# Designing a minibinder against YqfC

An exposed stretch of β-strand poses a double chemical problem. Its backbone amides and carbonyls need hydrogen-bond partners to replace the water they give up, while its side chains need neighbours of suitable shape and polarity. The site studied here, on the sporulation protein YqfC from an unclassified member of the Bacillota, was mostly strand, with greasy residues lying close to polar and acidic ones.

The structures and outcomes that follow are computed predictions, plausible but never checked by experiment.

Target sequence: MQREGSAVERERPSVAERLVHALDLPPEVLLNVPKTTLIGNVQVLVENHLGLLQYDPRAMRIRTARGELVITGAGLRIGSILPRELVVDGRIVHVELRR

Starting 94-residue minibinder: SKKKIQIEIMFPITLDDGSSVTVPVRINEEFDLDEDKLEKKVKEEEKEKGDDKITKRIEIKPLDDEKAKVYIKITVEKDGKKKTREPEFIAALN

The two are predicted to dock like this:
């Protein structure tokens, strides 16, 4: 007979799991999240993305495992779409991750 | 070896009257790079309804065994108005 004592306690990752994560993998791969790098107001680099969904010179929508990344601005251009790397050039005004 | 490029992007194109037409571009092409031939592929599509017209031209040129240059030309004609969009970028061959 098994008793579940507390509904508010959650299982935490073990020390061993955290040490494995530290070996050589980038954090965004381990967490399955996009890594978004904003370079001034002129470029966004998106790593660990799942593709460009929609492009307009004022807005781009990028699929990720955690939702859609929406980049807004002016004169937006696609720099590259490579495995796990998507580059957006232009005048960047707003970056938002939507679920 | 054979390499593939698969891309699907939606292009909302806003005409001068403020209306918008969303144009899908779907690329699904295969290249045989073991033949030492880096030939580009060109695809053209046209859809016409009444006086309205959408034209797509897609050009894909392999640069090496990992990357290709993609050039897309989209022209939308609606209610006597015309808008052209010409994005280009580097994309992966997988």
């Amino acid at each position: 007979m098994q008793r579940e004592g507390s509904a508010v306690e959650r299982e935490r990752p073990s020390v061993a799991e955290r040490l494995v994560h530290a070996l050589d993998l980038p954090p965004e791969v381990l967490l399955n999240v996009p890594k978004t790098t904003l370079i001034g107001n002129v470029q966004v680099l998106v790593e660990n993305h799942l593709g460009l969904l929609q492009y307009d010179p004022r807005a781009m929508r990028i699929r990720t495992a955690r939702g859609e990344l929406v980049i807004t601005g002016a004169g937006l251009r696609i720099g590259s779409i490579l495995p796990r790397e998507l580059v957006v050039d232009g005048r960047i005004v707003h970056v938002e991750l939507r679920r | 070896s054979k390499k593939k490029i698969q891309i699907e992007i939606m292009f909302p194109i806003t005409l001068d009257d403020g209306s918008s037409v969303t144009v899908p571009v779907r690329i699904n092409e295969e290249f045989d790079l073991d033949e030492d031939k880096l030939e580009k592929k060109v695809k053209e599509e046209e859809k016409e309804k009444g006086d309205d017209k959408i034209t797509k031209r897609i050009e894909i040129k392999p640069l090496d065994d990992e990357k290709a240059k993609v050039y897309i030309k989209i022209t939308v004609e609606k209610d006597g108005k015309k808008k052209t969009r010409e994005p280009e970028f580097i994309a992966a061959l997988n």

The starting binder engaged two target segments. Its first strand ran along target L52 to D56, with binder M10 making backbone hydrogen bonds to L53 and Y55. Its seventh strand lay against target I78 to P83, with the backbones of binder I90 and A92 bonded to I81. Binder R85 added a salt bridge to target D56.

Each design was made from the baseline, meaning the best design so far, and compared with it. All swaps were in the binder.

## 1. M10T and F89R

Besides its backbone bonds, binder M10 rested against target Q54. Binder F89, in the seventh strand, lay on target I78 and I81.

The modelled interface deteriorated sharply, and both swaps were dropped. The binder could not be placed with confidence, so its new contacts were unknown. Arginine would bring a charge to a pair of isoleucines that cannot compensate for it, a plausible cost, although the threonine may also have contributed.

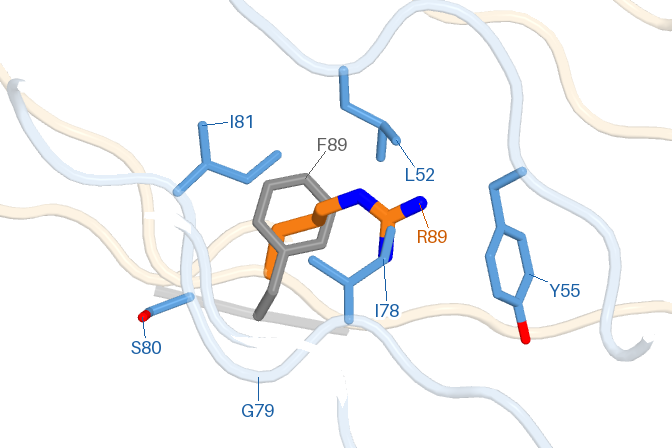
F89R laid onto the earlier pose near target I78 and I81, with the old side chain gray, the new one orange and target residues blue. The close-ups each come from a single predicted structure, whose polar contacts are dashed; the description keeps to bonds found in a majority of the models.

## 2. M10I and A92N

This design replaced binder M10, beside target Q54, with isoleucine. It also changed A92, which bonded to the backbone of target I81 and touched L82 and P83.

Again the modelled interface deteriorated badly, leaving no reliable pose. Asparagine is larger and more polar than alanine and may have suited those nonpolar neighbours poorly. Isoleucine branches close to the backbone and could have caused crowding of its own.

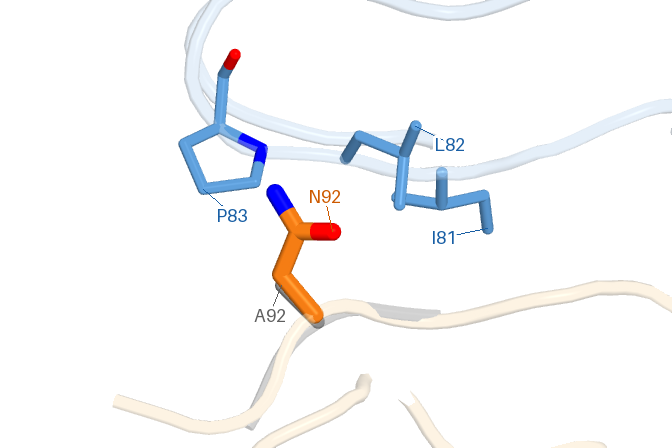
A92N superimposed on the earlier pose, beside target I81, L82 and P83.

## 3. F11Y and P12E

In the binder's first strand, F11 lay against target Y55, and P12 touched Q54 and D56.

The pair caused a large deterioration of the modelled interface, and the binder's position became uncertain. Glutamate would put a negative charge near target D56 and remove proline's restraint on the backbone. Tyrosine would add a hydroxyl that needs a partner if buried.

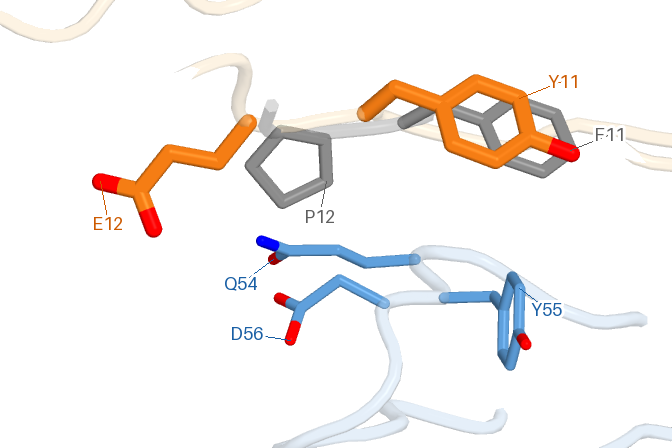
P12E and F11Y with target Q54, Y55 and D56.

## 4. F11Y and P12F

Binder F11, the neighbour of target Y55, again became tyrosine, while P12, next to target Q54 and D56, became phenylalanine.

The modelled interface deteriorated severely, with no dependable placement. Since phenylalanine is neutral, charge repulsion could not explain both this design and the last. The added hydroxyl and the loss of proline were common to both, and either might have been responsible.

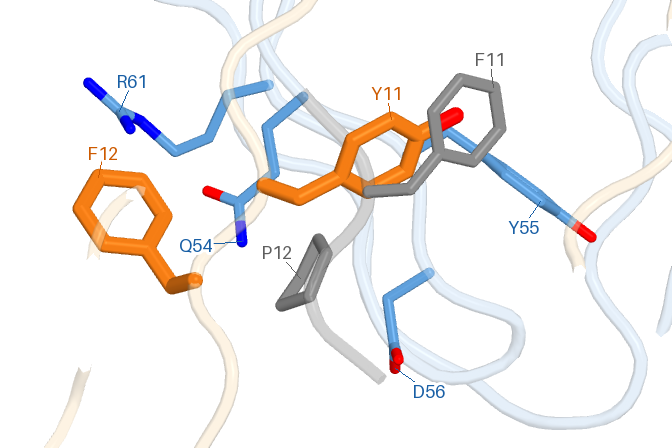
P12F and F11Y with target Q54, Y55, D56 and R61.

## 5. I90L and A92S

Binder I90 and A92 both hydrogen-bonded through their backbones to target I81, and A92 also met L82 and P83.

Conservative as the swaps looked, the modelled interface deteriorated greatly and no trustworthy pose emerged. Backbone bonds depend indirectly on side chains: leucine favors a strand less than isoleucine does, which may have loosened the pairing. Serine would also have added polarity beside nonpolar residues.

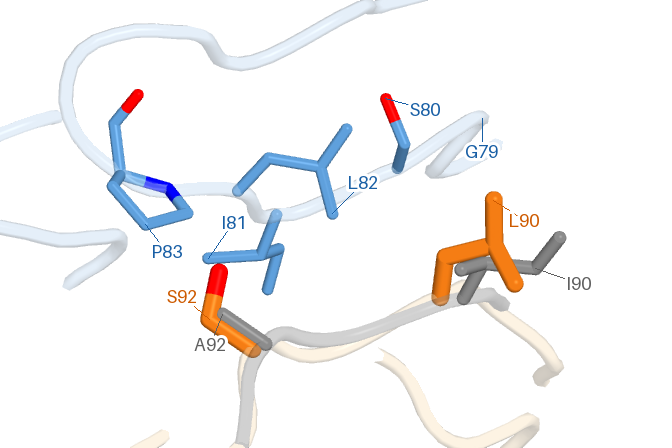
I90L and A92S laid onto the earlier pose, along target G79 to P83.

## 6. R57E

Binder R57, in the fourth strand, had no lasting contact with the target. Glutamate reversed its charge.

The modelled interface improved, and this design became the baseline. E57 also stayed clear of the target, but elsewhere binder I9 and P87 gained contact with target Y55, and binder I90 with S80. The effect was presumably indirect, perhaps through the binder's own fold or charge balance, and the contacts did not reveal how it arose.

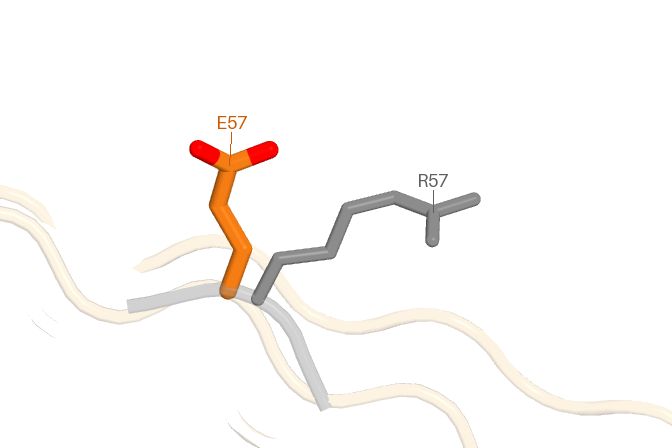
R57E, with no target residue close enough to be drawn.

## 7. F89I and I90H

Binder F89 covered target I78 and I81. In the new baseline, I90 made backbone bonds to target G79 and I81 and leaned against S80.

A steep deterioration of the modelled interface followed, and the binder had no credible pose. Isoleucine kept position 89 greasy but may have lacked the ring's reach and flat face. Histidine meanwhile replaced a good strand former with a polar ring, so the loss could not be assigned to either.

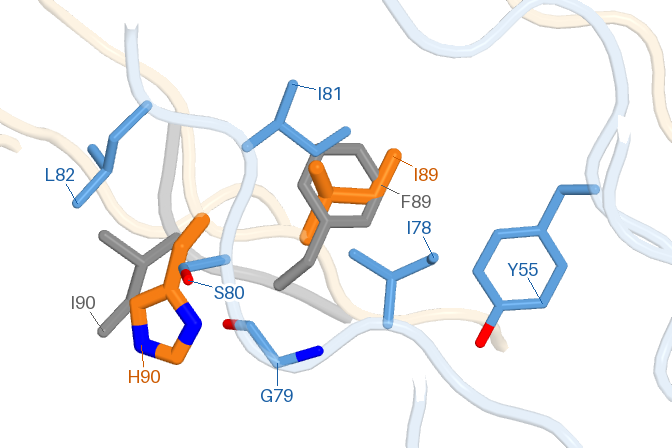
I90H and F89I superimposed on the earlier pose, near target I78, G79, S80 and I81.

## 8. F11R and F89W

Two binder phenylalanines were swapped together: F11, against target Y55, and F89, against I78 and I81.

The modelled interface deteriorated heavily, and the arrangement of the two proteins was left in doubt. Tryptophan is aromatic but may have been too bulky for the space beside the isoleucines. Arginine can stack on tyrosine, yet burying its charge could have cost more than such stacking returned.

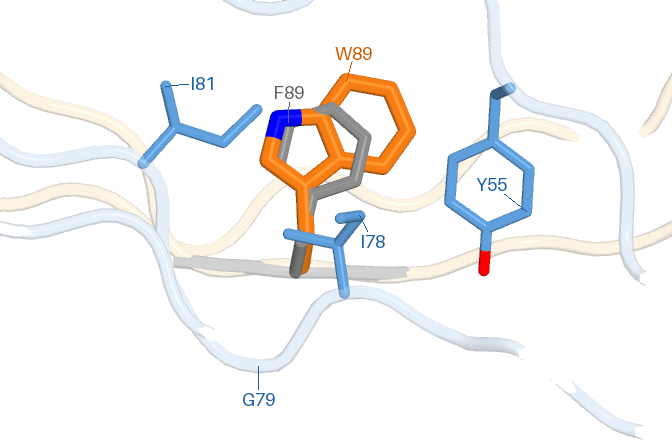
F89W laid onto the earlier pose, with target Y55, I78, G79 and I81.

## 9. I9Y and P87I

Binder I9, in the first strand, touched target L52, Q54 and Y55. Binder P87 reached the same Y55 from a loop.

With both replaced, the modelled interface deteriorated drastically and the pose was unresolved. A tyrosine ring might have overfilled the space occupied by I9, while losing proline might have relaxed the loop leading into the seventh strand.

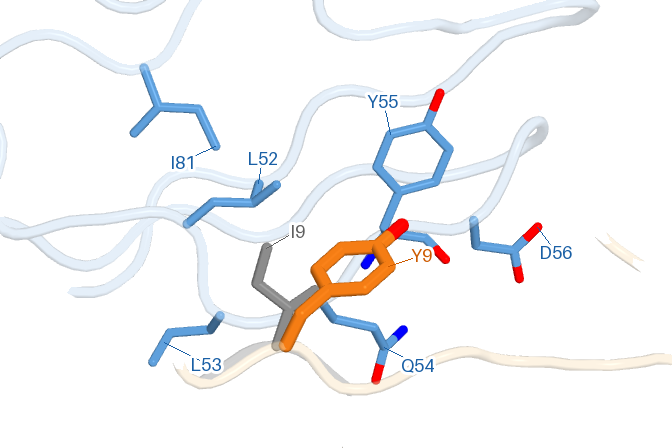
I9Y placed on the earlier pose, near target L52, Q54 and Y55.

## 10. E88R and A92M

Binder E88, in the seventh strand, only grazed target I78. A92 sat against target L82 and P83 while bonding to I81.

The modelled interface deteriorated by a wide margin, without a convincing pose. Methionine is nonpolar but much longer than alanine, so limited room at position 92 was a reasonable suspicion. The charge reversal at position 88 could also have mattered.

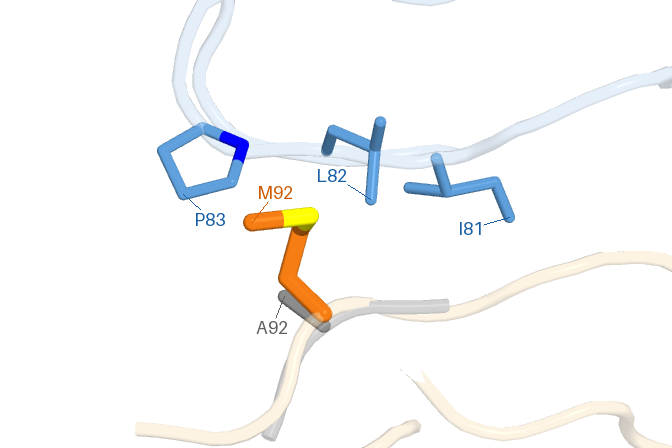
A92M laid onto the earlier pose, beside target I81, L82 and P83.

## 11. K67V and A92V

Binder K67, in the fifth strand, and A92 both touched target L82, with A92 also meeting I81 and P83. Each became valine.

Here the modelled interface deteriorated sharply, and the binder could not be reliably positioned. Valine suits both strands and leucine neighbours, but it may have been too short to replace lysine's long chain and too wide to replace alanine's methyl group.

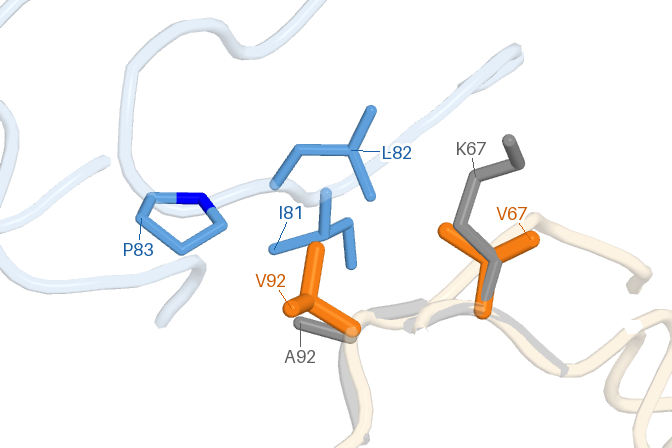
A92V and K67V superimposed on the earlier pose, with target I81, L82 and P83.

## 12. M10E and D64N

Binder M10 bonded through its backbone to target L53 and Y55 and rested against Q54. Binder D64, in the fourth strand, made no persistent target contact.

The modelled interface improved, and both swaps joined R57E in the baseline. E10 kept its predecessor's contacts and added a hydrogen bond to target Q54, while N64 remained out of contact. Binder R85 regained its salt bridge to target D56, which had lapsed in the previous baseline, and binder I9 lost touch with Y55.

Glutamate plausibly suited this position because, like methionine and unlike threonine or isoleucine, it is unbranched near the backbone, and it can also accept a hydrogen bond from glutamine. Its share of the gain was not separated from that of D64N.

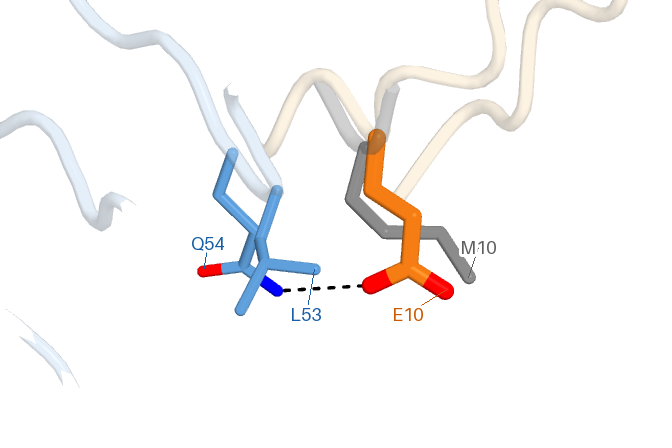
M10E with target L53 and Q54.

## 13. R85K and E88D

Binder R85, in the sixth strand, formed the salt bridge with target D56 and lay against target P57. Binder E88 just brushed target I78.

Although both charges were preserved, the modelled interface deteriorated greatly. K85 held no consistent target contact, whereas D88 still brushed I78. Lysine probably lacked the reach and flat guanidinium group that let arginine meet both D56 and P57. Aspartate, a poor strand former, may have added to the loss.

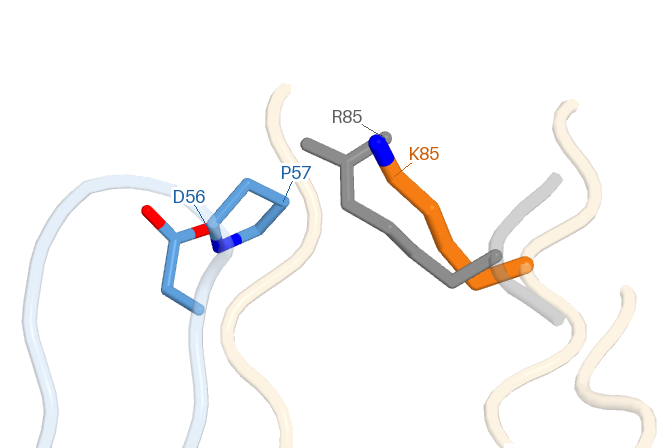
R85K with target D56 and P57.

## 14. Q6E and I74V

Neither binder Q6, in the first strand, nor I74, in the fifth, was in regular contact with the target. One swap added a negative charge and the other removed a methyl group.

The modelled interface improved, and both were carried into the baseline. Neither new residue engaged the target. Binder P87 gained contact with target I78, while binder E10 stopped nestling against Q54 but kept its hydrogen bond. A small adjustment within the binder was possible, but the contacts offered no clear explanation.

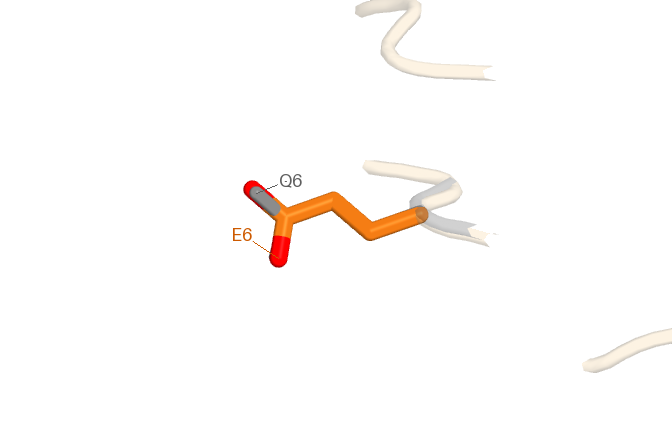
Q6E, with no target residue near enough to appear.

## 15. P87F and F89N

Binder P87 now touched target Y55 and I78, next to F89 on I78 and I81. These swaps put an aromatic ring in the loop and took one from the strand.

The result was a large deterioration of the modelled interface, with no secure pose. Asparagine would cover the isoleucines poorly, and a ring at position 87 evidently did not compensate. Losing the loop's proline may have been harmful too.

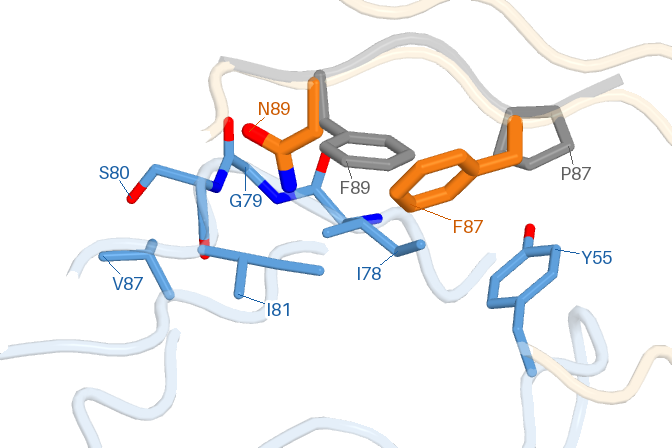
F89N and P87F laid onto the earlier pose, near target Y55, I78 and I81.

## 16. A92S

Binder A92, bonded to target I81 and touching L82 and P83, was this time changed on its own.

One added hydroxyl made the modelled interface deteriorate severely. S92 kept no stable target contact. Binder I90 also lost its backbone bond to target G79 and its contact with S80, and binder P87 parted from I78. The hydroxyl was probably unwelcome among nonpolar neighbours, loosening the strand well beyond position 92. This swap could therefore have accounted for design 5 without any harm from I90L.

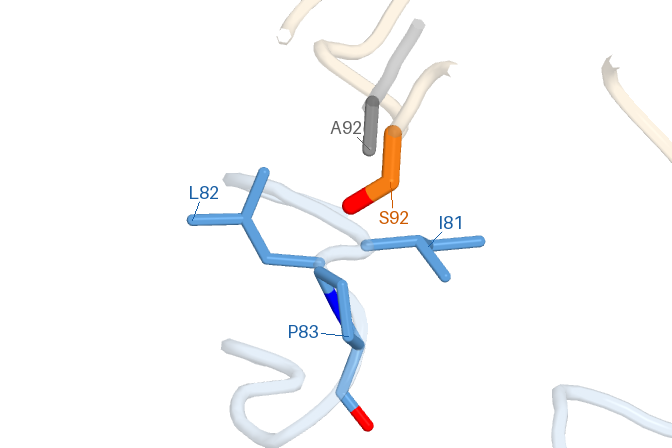
A92S with target I81, L82 and P83.

## The resulting binder

Design 14 was the best overall, carrying Q6E, M10E, R57E, D64N and I74V. Its modelled interface was confidently predicted and greatly improved over the start.

Final sequence: SKKKIEIEIEFPITLDDGSSVTVPVRINEEFDLDEDKLEKKVKEEEKEKGDDKITKEIEIKPLNDEKAKVYIKVTVEKDGKKKTREPEFIAALN

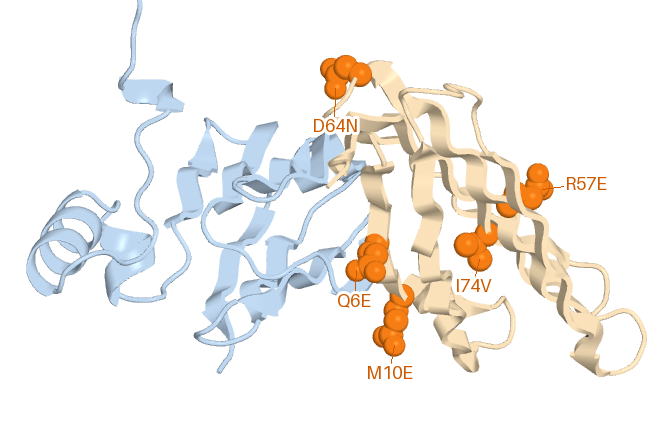
The whole final complex, with the target pale blue, the binder pale orange and side chains that differ from the start shown as orange spheres.

## What this target wants from a binder

The predictions favored backbone pairing with both target segments: binder position 10 with target L53 and Y55, position 90 with G79 and I81, and position 92 with I81.

Along the first segment, they favored glutamate at binder position 10, hydrogen-bonded to target Q54. Around it, the compact I9 touched target L52 and Q54, the ring of F11 met Y55, and P12 met Q54. Arginine appeared better suited than lysine at position 85, facing target D56 and P57.

Along the second, they favored phenylalanine at binder position 89 over target I78 and I81, strand-forming isoleucine at 90, and small, nonpolar alanine at 92 against L82 and P83. Binder P87 spanned target Y55 and I78, while the long side chain of K67 reached L82. The evidence was firmest for alanine at 92, since the other contact positions were changed only in pairs.

The predictions argued against polarity at position 92 and, less certainly, against extra bulk there, replacing either phenylalanine or proline at the interface, or branching near the backbone at position 10. They also favored exploring beyond the contact surface, where four of the five retained swaps lay.